User: The target is the YpoC-like domain-containing protein from Bacillus benzoevorans: MMKEQRITFFLDEWEKVKDELHGRFSKREQNDVPELMKKGIALFYEMIFWCNKGSVEFSREELEQLDLKPINAVERLSFITSRPSNYHSYVQLTELFIELEKIFSKEQIMKKASKP

The starting binder is a nanobody, numbered sequentially along its chain: QVQLVESGGGLVQAGGSLRLSCAASGRTYSPYAMGWFRQAQGKEREFVATIRWFRGSTYYTNSVKGRFTISRDDATNTVYLQMNSLKPEDTAIYYCAANDDVLFRGELRESEVDYWGQGTQVTVSS

The predicted pose of the binder on its target:
């Protein structure tokens, strides 16, 4: 029951959402974009909390305290949440996922290097 | 704009069961959270249950834990409240509520509700 999730779980789910969003923006069909963006935002919050705490539960009070987060993540997420249909929001969300994965991967490498 | 329409209320004897439904319409995407409040005559409206759209996490007020179950059907944007082992003190108008805060968790406070339904009466006779 308390099985650990792997970062690839979140990235695989995001890839599906990203592909659908790319298709919508490419065809200028924005009807589903807000729903898809809301799913992508929720996935990102789960991933960032999992990377920091090993848990997908998240709260606003804890967000500022996270060690492993992209630069200006709070401000960027605020922009994205307020403009879910905007193409720039989609680009920013995509960049946040990439940046977080790189930060987490670097952290895992450093942990392995510091083990006795 | 989201419109919330409740159904399934009625009169039932103590120990009985009812299932409430709330359909969300008016746009093509789901709120981040949907739930139920209730208001007994002469009392303030109180939180009953919430279900998050994403992952389906559920939260209940203590007085209904083990007796009420909230669930959802993503295909129809409908949430349900299965009410078992009903007591006279469950008598109230039950309101569907929705919130669009992605960081929402736990009990939904009345001030955090973005959309309300019109309510459906539940009466539990002794």
């Amino acid at each position: 029951m308390m099985k650990e999730q792997r970062i690839t779980f979140f990235l695989d789910e995001w890839e599906k959402v990203k592909d659908e969003l790319h298709g919508r923006f490419s065809k200028r069909e924005q009807n589903d974009v807000p729903e898809l963006m809301k799913k992508g935002i929720a996935l990102f919050y789960e991933m960032i909390f999992w990377c920091n705490k090993g848990s997908v539960e998240f709260s606003r009070e804890e967000l500022e305290q996270l060690d492993l987060k992209p630069i200006n993540a709070v401000e960027r997420l605020s922009f994205i949440t307020s403009r879910p249909s905007n193409y720039h929001s989609y680009v920013q969300l995509t960049e946040l996922f990439i940046e977080l994965e790189k930060i987490f991967s670097k952290e895992q490498i450093m942990k392995k290097a510091s083990k006795p | 704009q989201v419109q919330l329409v409740e159904s399934g209320g009625g009169l039932v004897q103590a120990g009985g069961s009812l299932r409430l439904s709330c359909a969300a319409s008016g746009r093509t995407y789901s709120p981040y959270a949907m739930g139920w409040f209730r208001q007994a005559q002469g009392k303030e409206r109180e939180f009953v249950a919430t279900i998050r759209w994403f992952r389906g996490s559920t939260y209940y007020t203590n007085s209904v834990k083990g007796r009420f179950t909230i669930s959802r059907d993503d295909a129809t944007n409908t949430v349900y409240l299965q009410m078992n082992s009903l007591k006279p003190e469950d008598t109230a108008i039950y309101y569907c509520a929705a919130n669009d805060d992605v960081l929402f968790r736990g009990e939904l406070r009345e001030s955090e509700v973005d959309y309300w339904g019109q309510g459906t009466q539940v009466t539990v006779s002794s």

Where do they meet?

Model: The site centres on a helical stretch of the target from P34 to E46, and on F58 and R60 nearby. The nanobody's CDR1 lies against target P34 and K38, CDR2 spans E35 to E46, and CDR3 reaches Y45, F58 and R60. All structures and binding effects here are computed, and none is measured. Each design is compared with the reference, the best design so far.

User: What does P31R do in CDR1?

Model: It is predicted to diminish binding. The proline only grazes target K38, and with arginine no reliable pose emerges. The loop may depend on proline's rigidity.

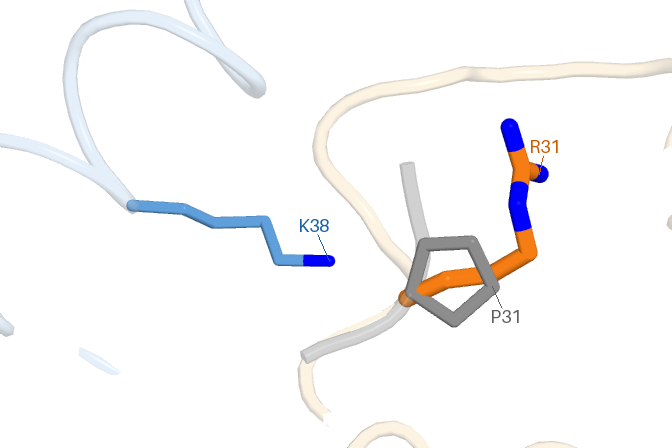
P31R near target K38, overlaid on the earlier pose, with the old side chain gray, the new one orange and target residues blue. Here and below, any dashes link polar atoms that lie close in one sampled model; a bond that most other predictions lack is treated as absent in the text.

User: And R105N in CDR3?

Model: Predicted binding is essentially unchanged. Arginine rests against target F58, whereas asparagine hardly reaches it, and binder W53 gains a hydrogen bond to target E35. The arginine seems dispensable in this pose, though it stays in the reference.

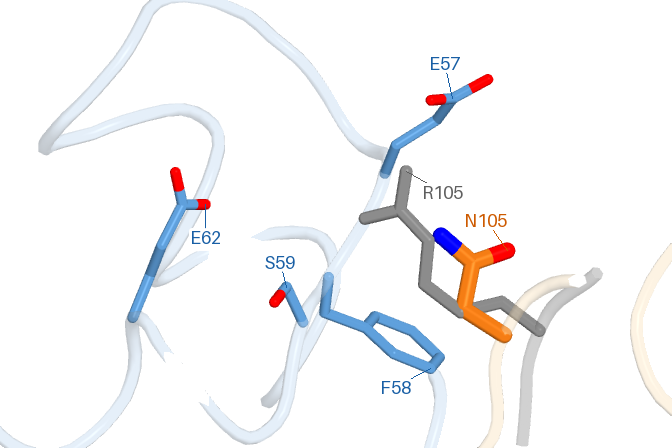
R105N with target E57, F58, S59 and E62.

User: What about S30T in CDR1?

Model: The calculation disfavors it. Serine's backbone hydrogen-bonds to target K38. Threonine could in principle do the same, yet its complex is too uncertain to show what changes.

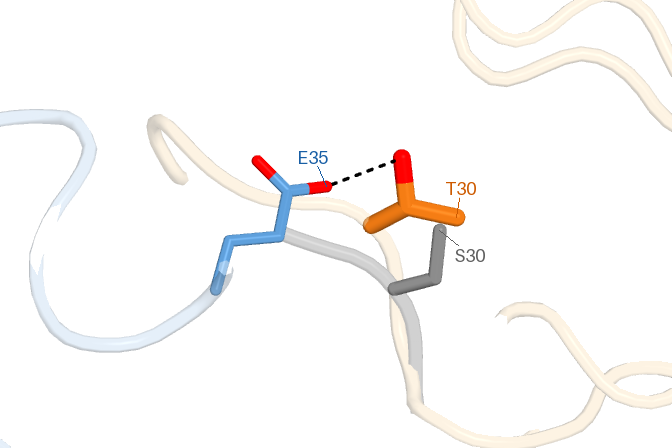
S30T beside target E35.

User: How does T28N fare in the same loop?

Model: Predicted affinity decreases. The threonine just brushes target N31, and the asparagine design has no dependable placement. So light a contact does not explain the loss.

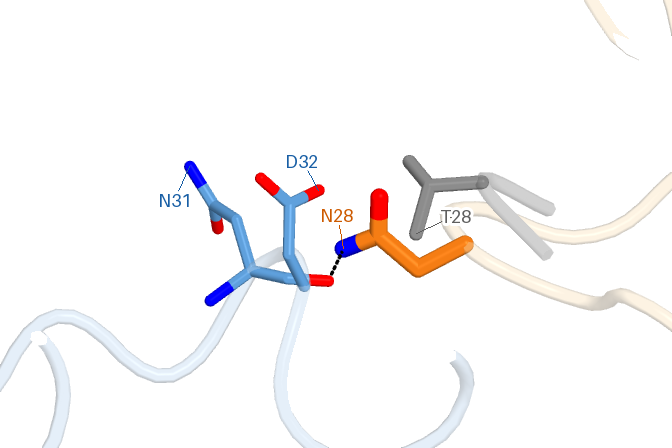
T28N with target N31 and D32.

User: What happens with L103P in CDR3?

Model: Predicted binding is improved, and this design becomes the reference. Leucine lies against target Y45, F58 and R60, while proline sits on A42 and Y45. Binder V102 leaves target I41 and A42, and binder F104 picks up F58, S59 and R60. Proline probably reshapes the loop, fitting its compact nonpolar ring against the helix.

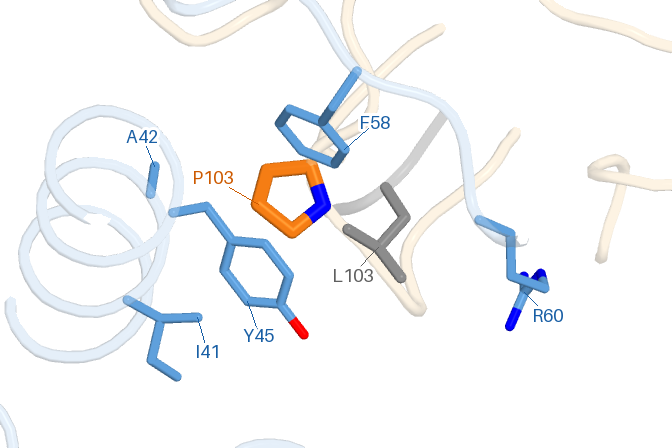
L103P with target I41, A42, Y45, F58 and R60.

User: And D101L, close by?

Model: Predicted affinity stays about level, so the aspartate is kept. Its salt bridge to target R60 gives way to a faint leucine contact with T81. Binder S30 gains hydrogen bonds to target E35 and binder Y32 meets A42, while binder W53 loses its contacts. These changes may offset one another.

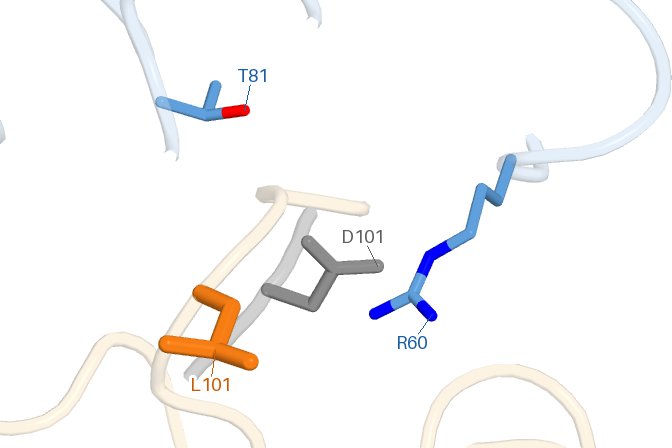
D101L with target R60 and T81.

User: What does W53L do in CDR2?

Model: Predicted binding is sharply reduced. Tryptophan covers target E35, K38 and K39, and with leucine the nanobody finds no convincing position. The broad ring may be needed to cover those long side chains or to support its own loop.

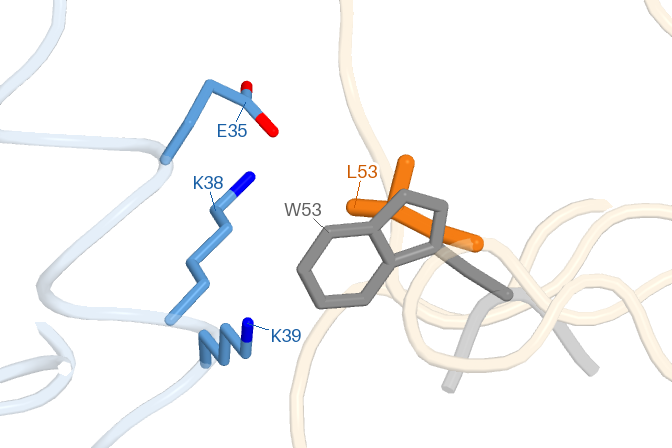
W53L with target E35, K38 and K39.

User: How about R55I, also in CDR2?

Model: It is predicted to boost binding and is carried into the reference. Arginine touches target F9 and forms salt bridges with E13 and E46, whereas isoleucine nestles against A42, L43 and E46. The pose shifts: binder S30 gains hydrogen bonds to target E35, and binder Y32 reaches I41. Binder Y29 and Y32 each lose a contact with target K38, and binder W53 leaves E35. A snug nonpolar fit on the helix may be worth more than exposed salt bridges.

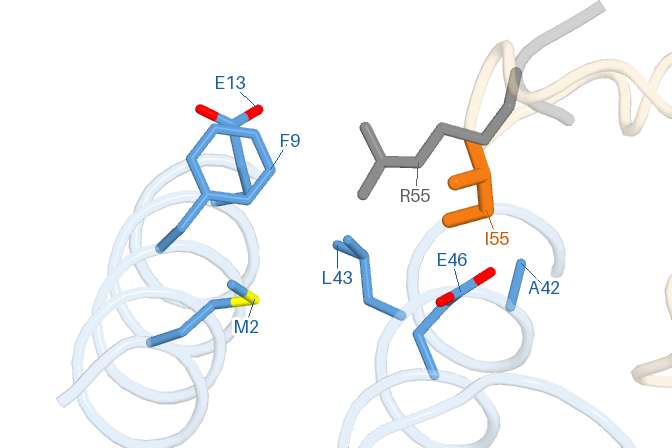
R55I with target M2, F9, E13, A42, L43 and E46.

User: What about F54S, next door?

Model: Predicted affinity decreases steeply. In the shifted pose, phenylalanine lies across target E35, K38, K39 and A42. Serine yields no trustworthy complex, plausibly because it leaves that surface uncovered.

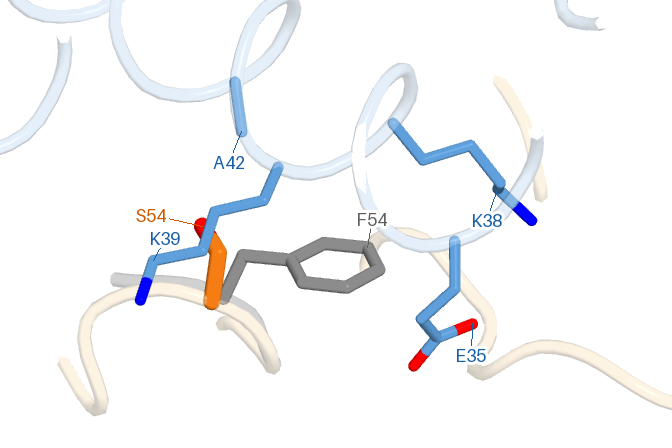
F54S overlaid on the earlier pose, with target E35, K38, K39 and A42.

User: And F54W?

Model: It is strongly disfavored by the calculation. Tryptophan is aromatic too, but gives no settled pose. Its larger ring may not fit the space between target E35 and A42.

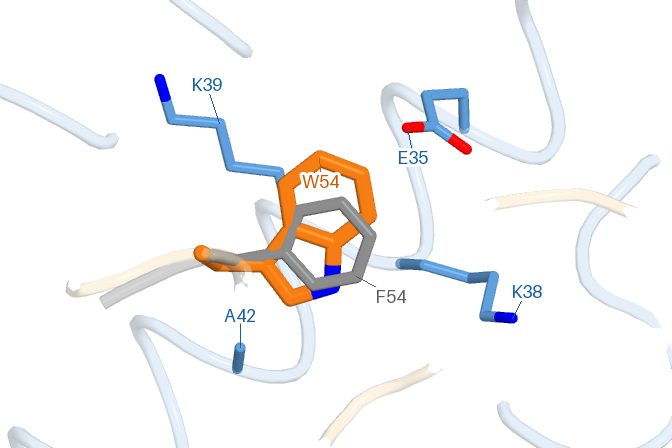
F54W overlaid on the earlier pose, with target E35, K38, K39 and A42.

User: What does F54N give?

Model: Predicted binding is greatly reduced, and the placement is again uncertain. A small polar amide is probably a poor substitute for a ring lying on the carbon stems of target K38 and K39.

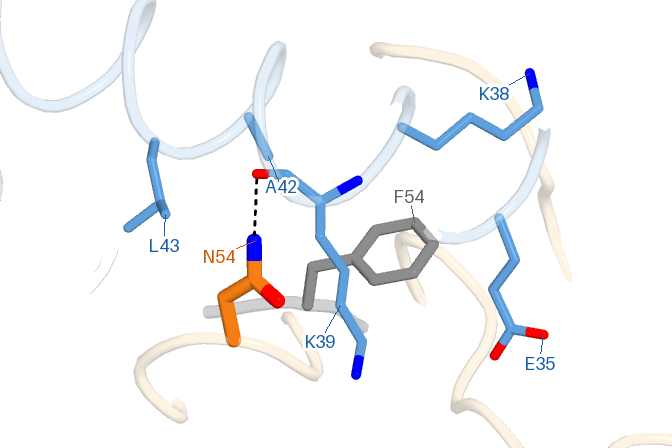
F54N with target E35, K38, K39, A42 and L43.

User: And F54L?

Model: It is predicted to diminish binding severely. Leucine keeps the nonpolar character, yet no credible pose results. Together, these replacements suggest that the patch needs phenylalanine's particular size and flat shape.

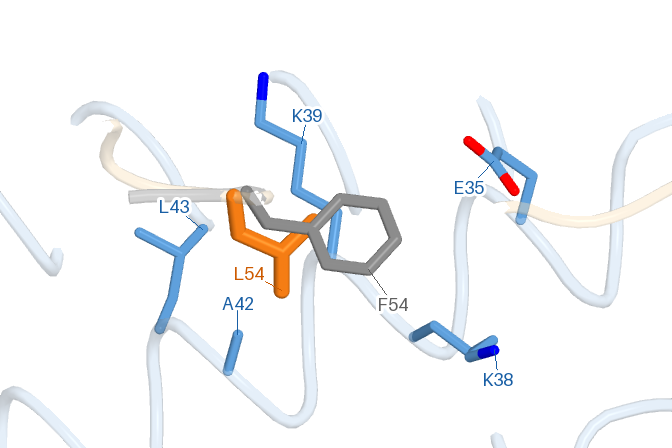
F54L overlaid on the earlier pose, with target E35, K38, K39, A42 and L43.

User: What happens with R52H in CDR2?

Model: The calculation favors it, making this design the reference. Arginine forms a salt bridge with target E46, while histidine has no lasting contact with the target. Binder Y29 regains target K38, and binder R105 settles against F58, although it also nears the like-charged target R6. The benefit looks indirect, perhaps from leaving R105 more room.

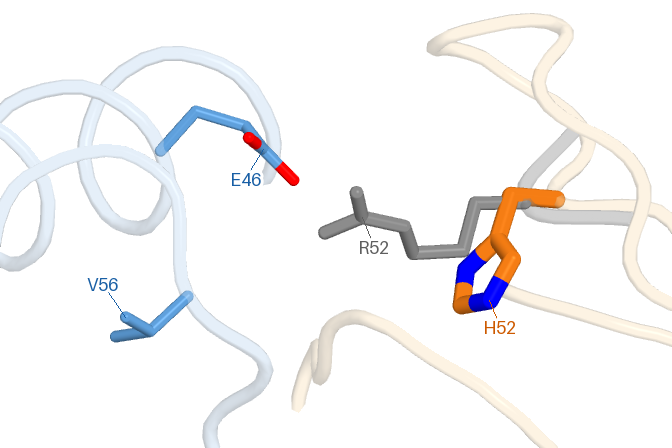
R52H with target E46 and V56.

User: How does D100P fare in CDR3?

Model: Predicted affinity decreases sharply. Aspartate forms a salt bridge with target K38, where proline offers only a backbone hydrogen bond. Binder D101 also loses its salt bridge to target R60. Both the missing charge and a distorted loop could contribute.

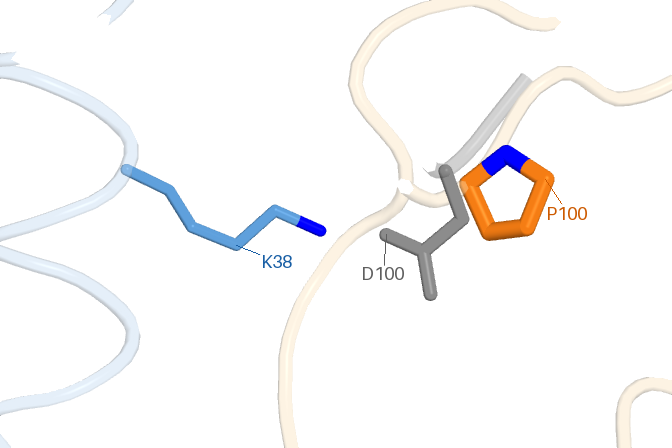
D100P beside target K38.

User: What about S30I in CDR1?

Model: Predicted binding is about the same, so serine stays. Isoleucine keeps the backbone hydrogen bond to target K38 but trades serine's hydrogen bonds to E35 for packing against it. Binder Y29 loses target P34 and K38. The new packing may roughly make up for these losses.

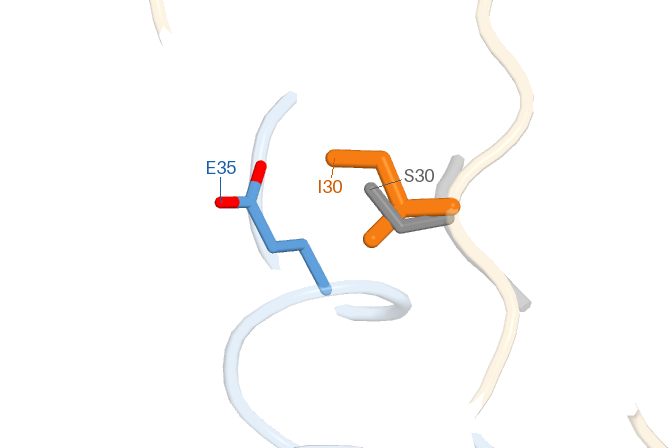
S30I beside target E35.

User: And P31N?

Model: Predicted binding is heavily reduced. Proline's touch on target K38 is slight, yet asparagine leaves the complex without a reliable pose. As with arginine here, the likely cause is a loss of loop rigidity.

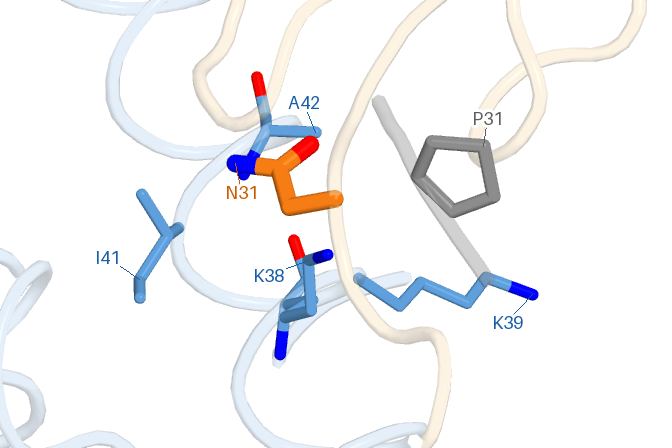
P31N overlaid on the earlier pose, with target K38, K39, I41 and A42.

User: What does I55R do, now that position 52 is histidine?

Model: It is disfavored by the calculation. Arginine restores the salt bridges to target E13 and E46 but gives up isoleucine's contact with A42. Binder W53 regains target K38 and K39, and binder F54 moves from E35 toward L43, while binder S30 loses its hydrogen bonds to E35. This supports the idea that isoleucine helps seat both CDR1 and CDR2 on the helix.

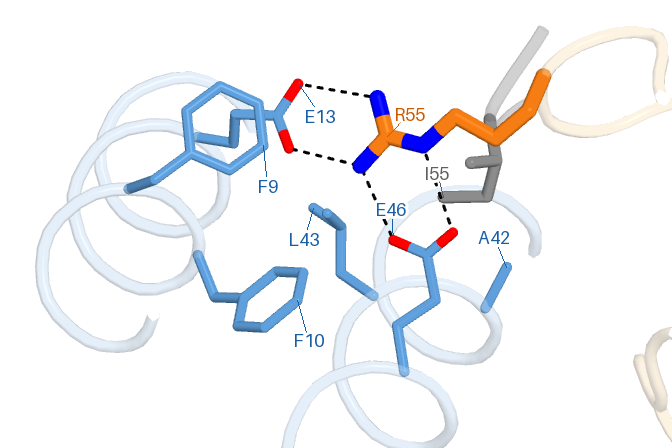
I55R with target F9, F10, E13, A42, L43 and E46.

User: And S30N?

Model: Predicted affinity decreases. Asparagine keeps the backbone hydrogen bond to target K38 and leans on E35 without hydrogen-bonding to it, while binder Y29 loses P34 and K38. Isoleucine shows the same pattern with no predicted cost, so these contacts do not explain the difference.

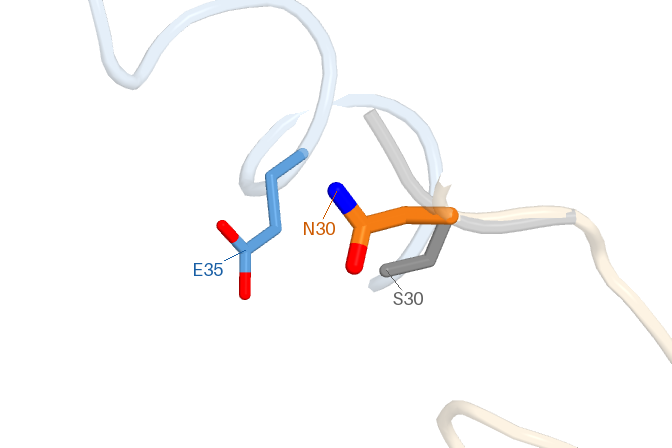
S30N beside target E35.

User: Which design is best overall?

Model: The one carrying L103P, R55I and R52H. Its predicted binding is greatly improved over the start, and its interface is modelled with confidence.

Its sequence is: QVQLVESGGGLVQAGGSLRLSCAASGRTYSPYAMGWFRQAQGKEREFVATIHWFIGSTYYTNSVKGRFTISRDDATNTVYLQMNSLKPEDTAIYYCAANDDVPFRGELRESEVDYWGQGTQVTVSS

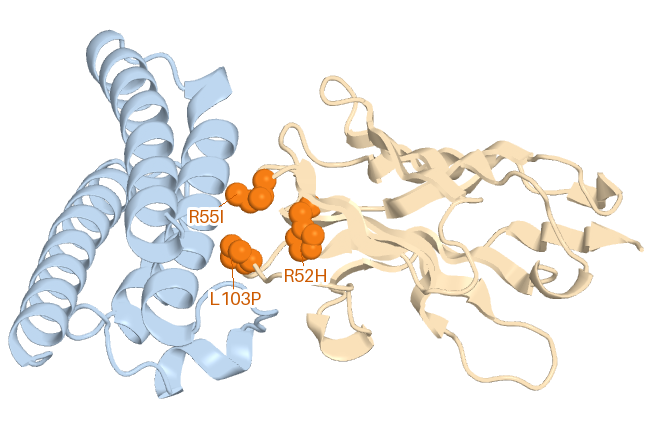
The whole final complex, with the target pale blue, the binder pale orange and the side chains that differ from the start as orange spheres.

User: What does this target want from a binder?

Model: The predictions favor close nonpolar coverage of the helix around target A42. That means phenylalanine at binder position 54, across E35, K38, K39 and A42, isoleucine at 55 against A42 and E46, and proline at 103 against I41, A42 and Y45. Binder Y29, Y32 and V102 extend this surface.

Around it, they favor aspartate at binder position 100 facing target K38, and serine at 30 hydrogen-bonding to E35 and K38, although isoleucine is tolerated there. Binder D101 pairs with target R60, and binder R105 pairs with E46 and lies along V56 to F58, but each is replaceable in the earlier pose where it is tested.

The predictions argue against arginine at binder positions 52 and 55 despite its salt bridges, with histidine preferred at 52. They also disfavor proline at 100, threonine or asparagine at 30, and every tested replacement of binder T28, P31, W53 and F54. Apart from F54, those residues have little contact in the final complex, so they may matter for holding the loops in shape.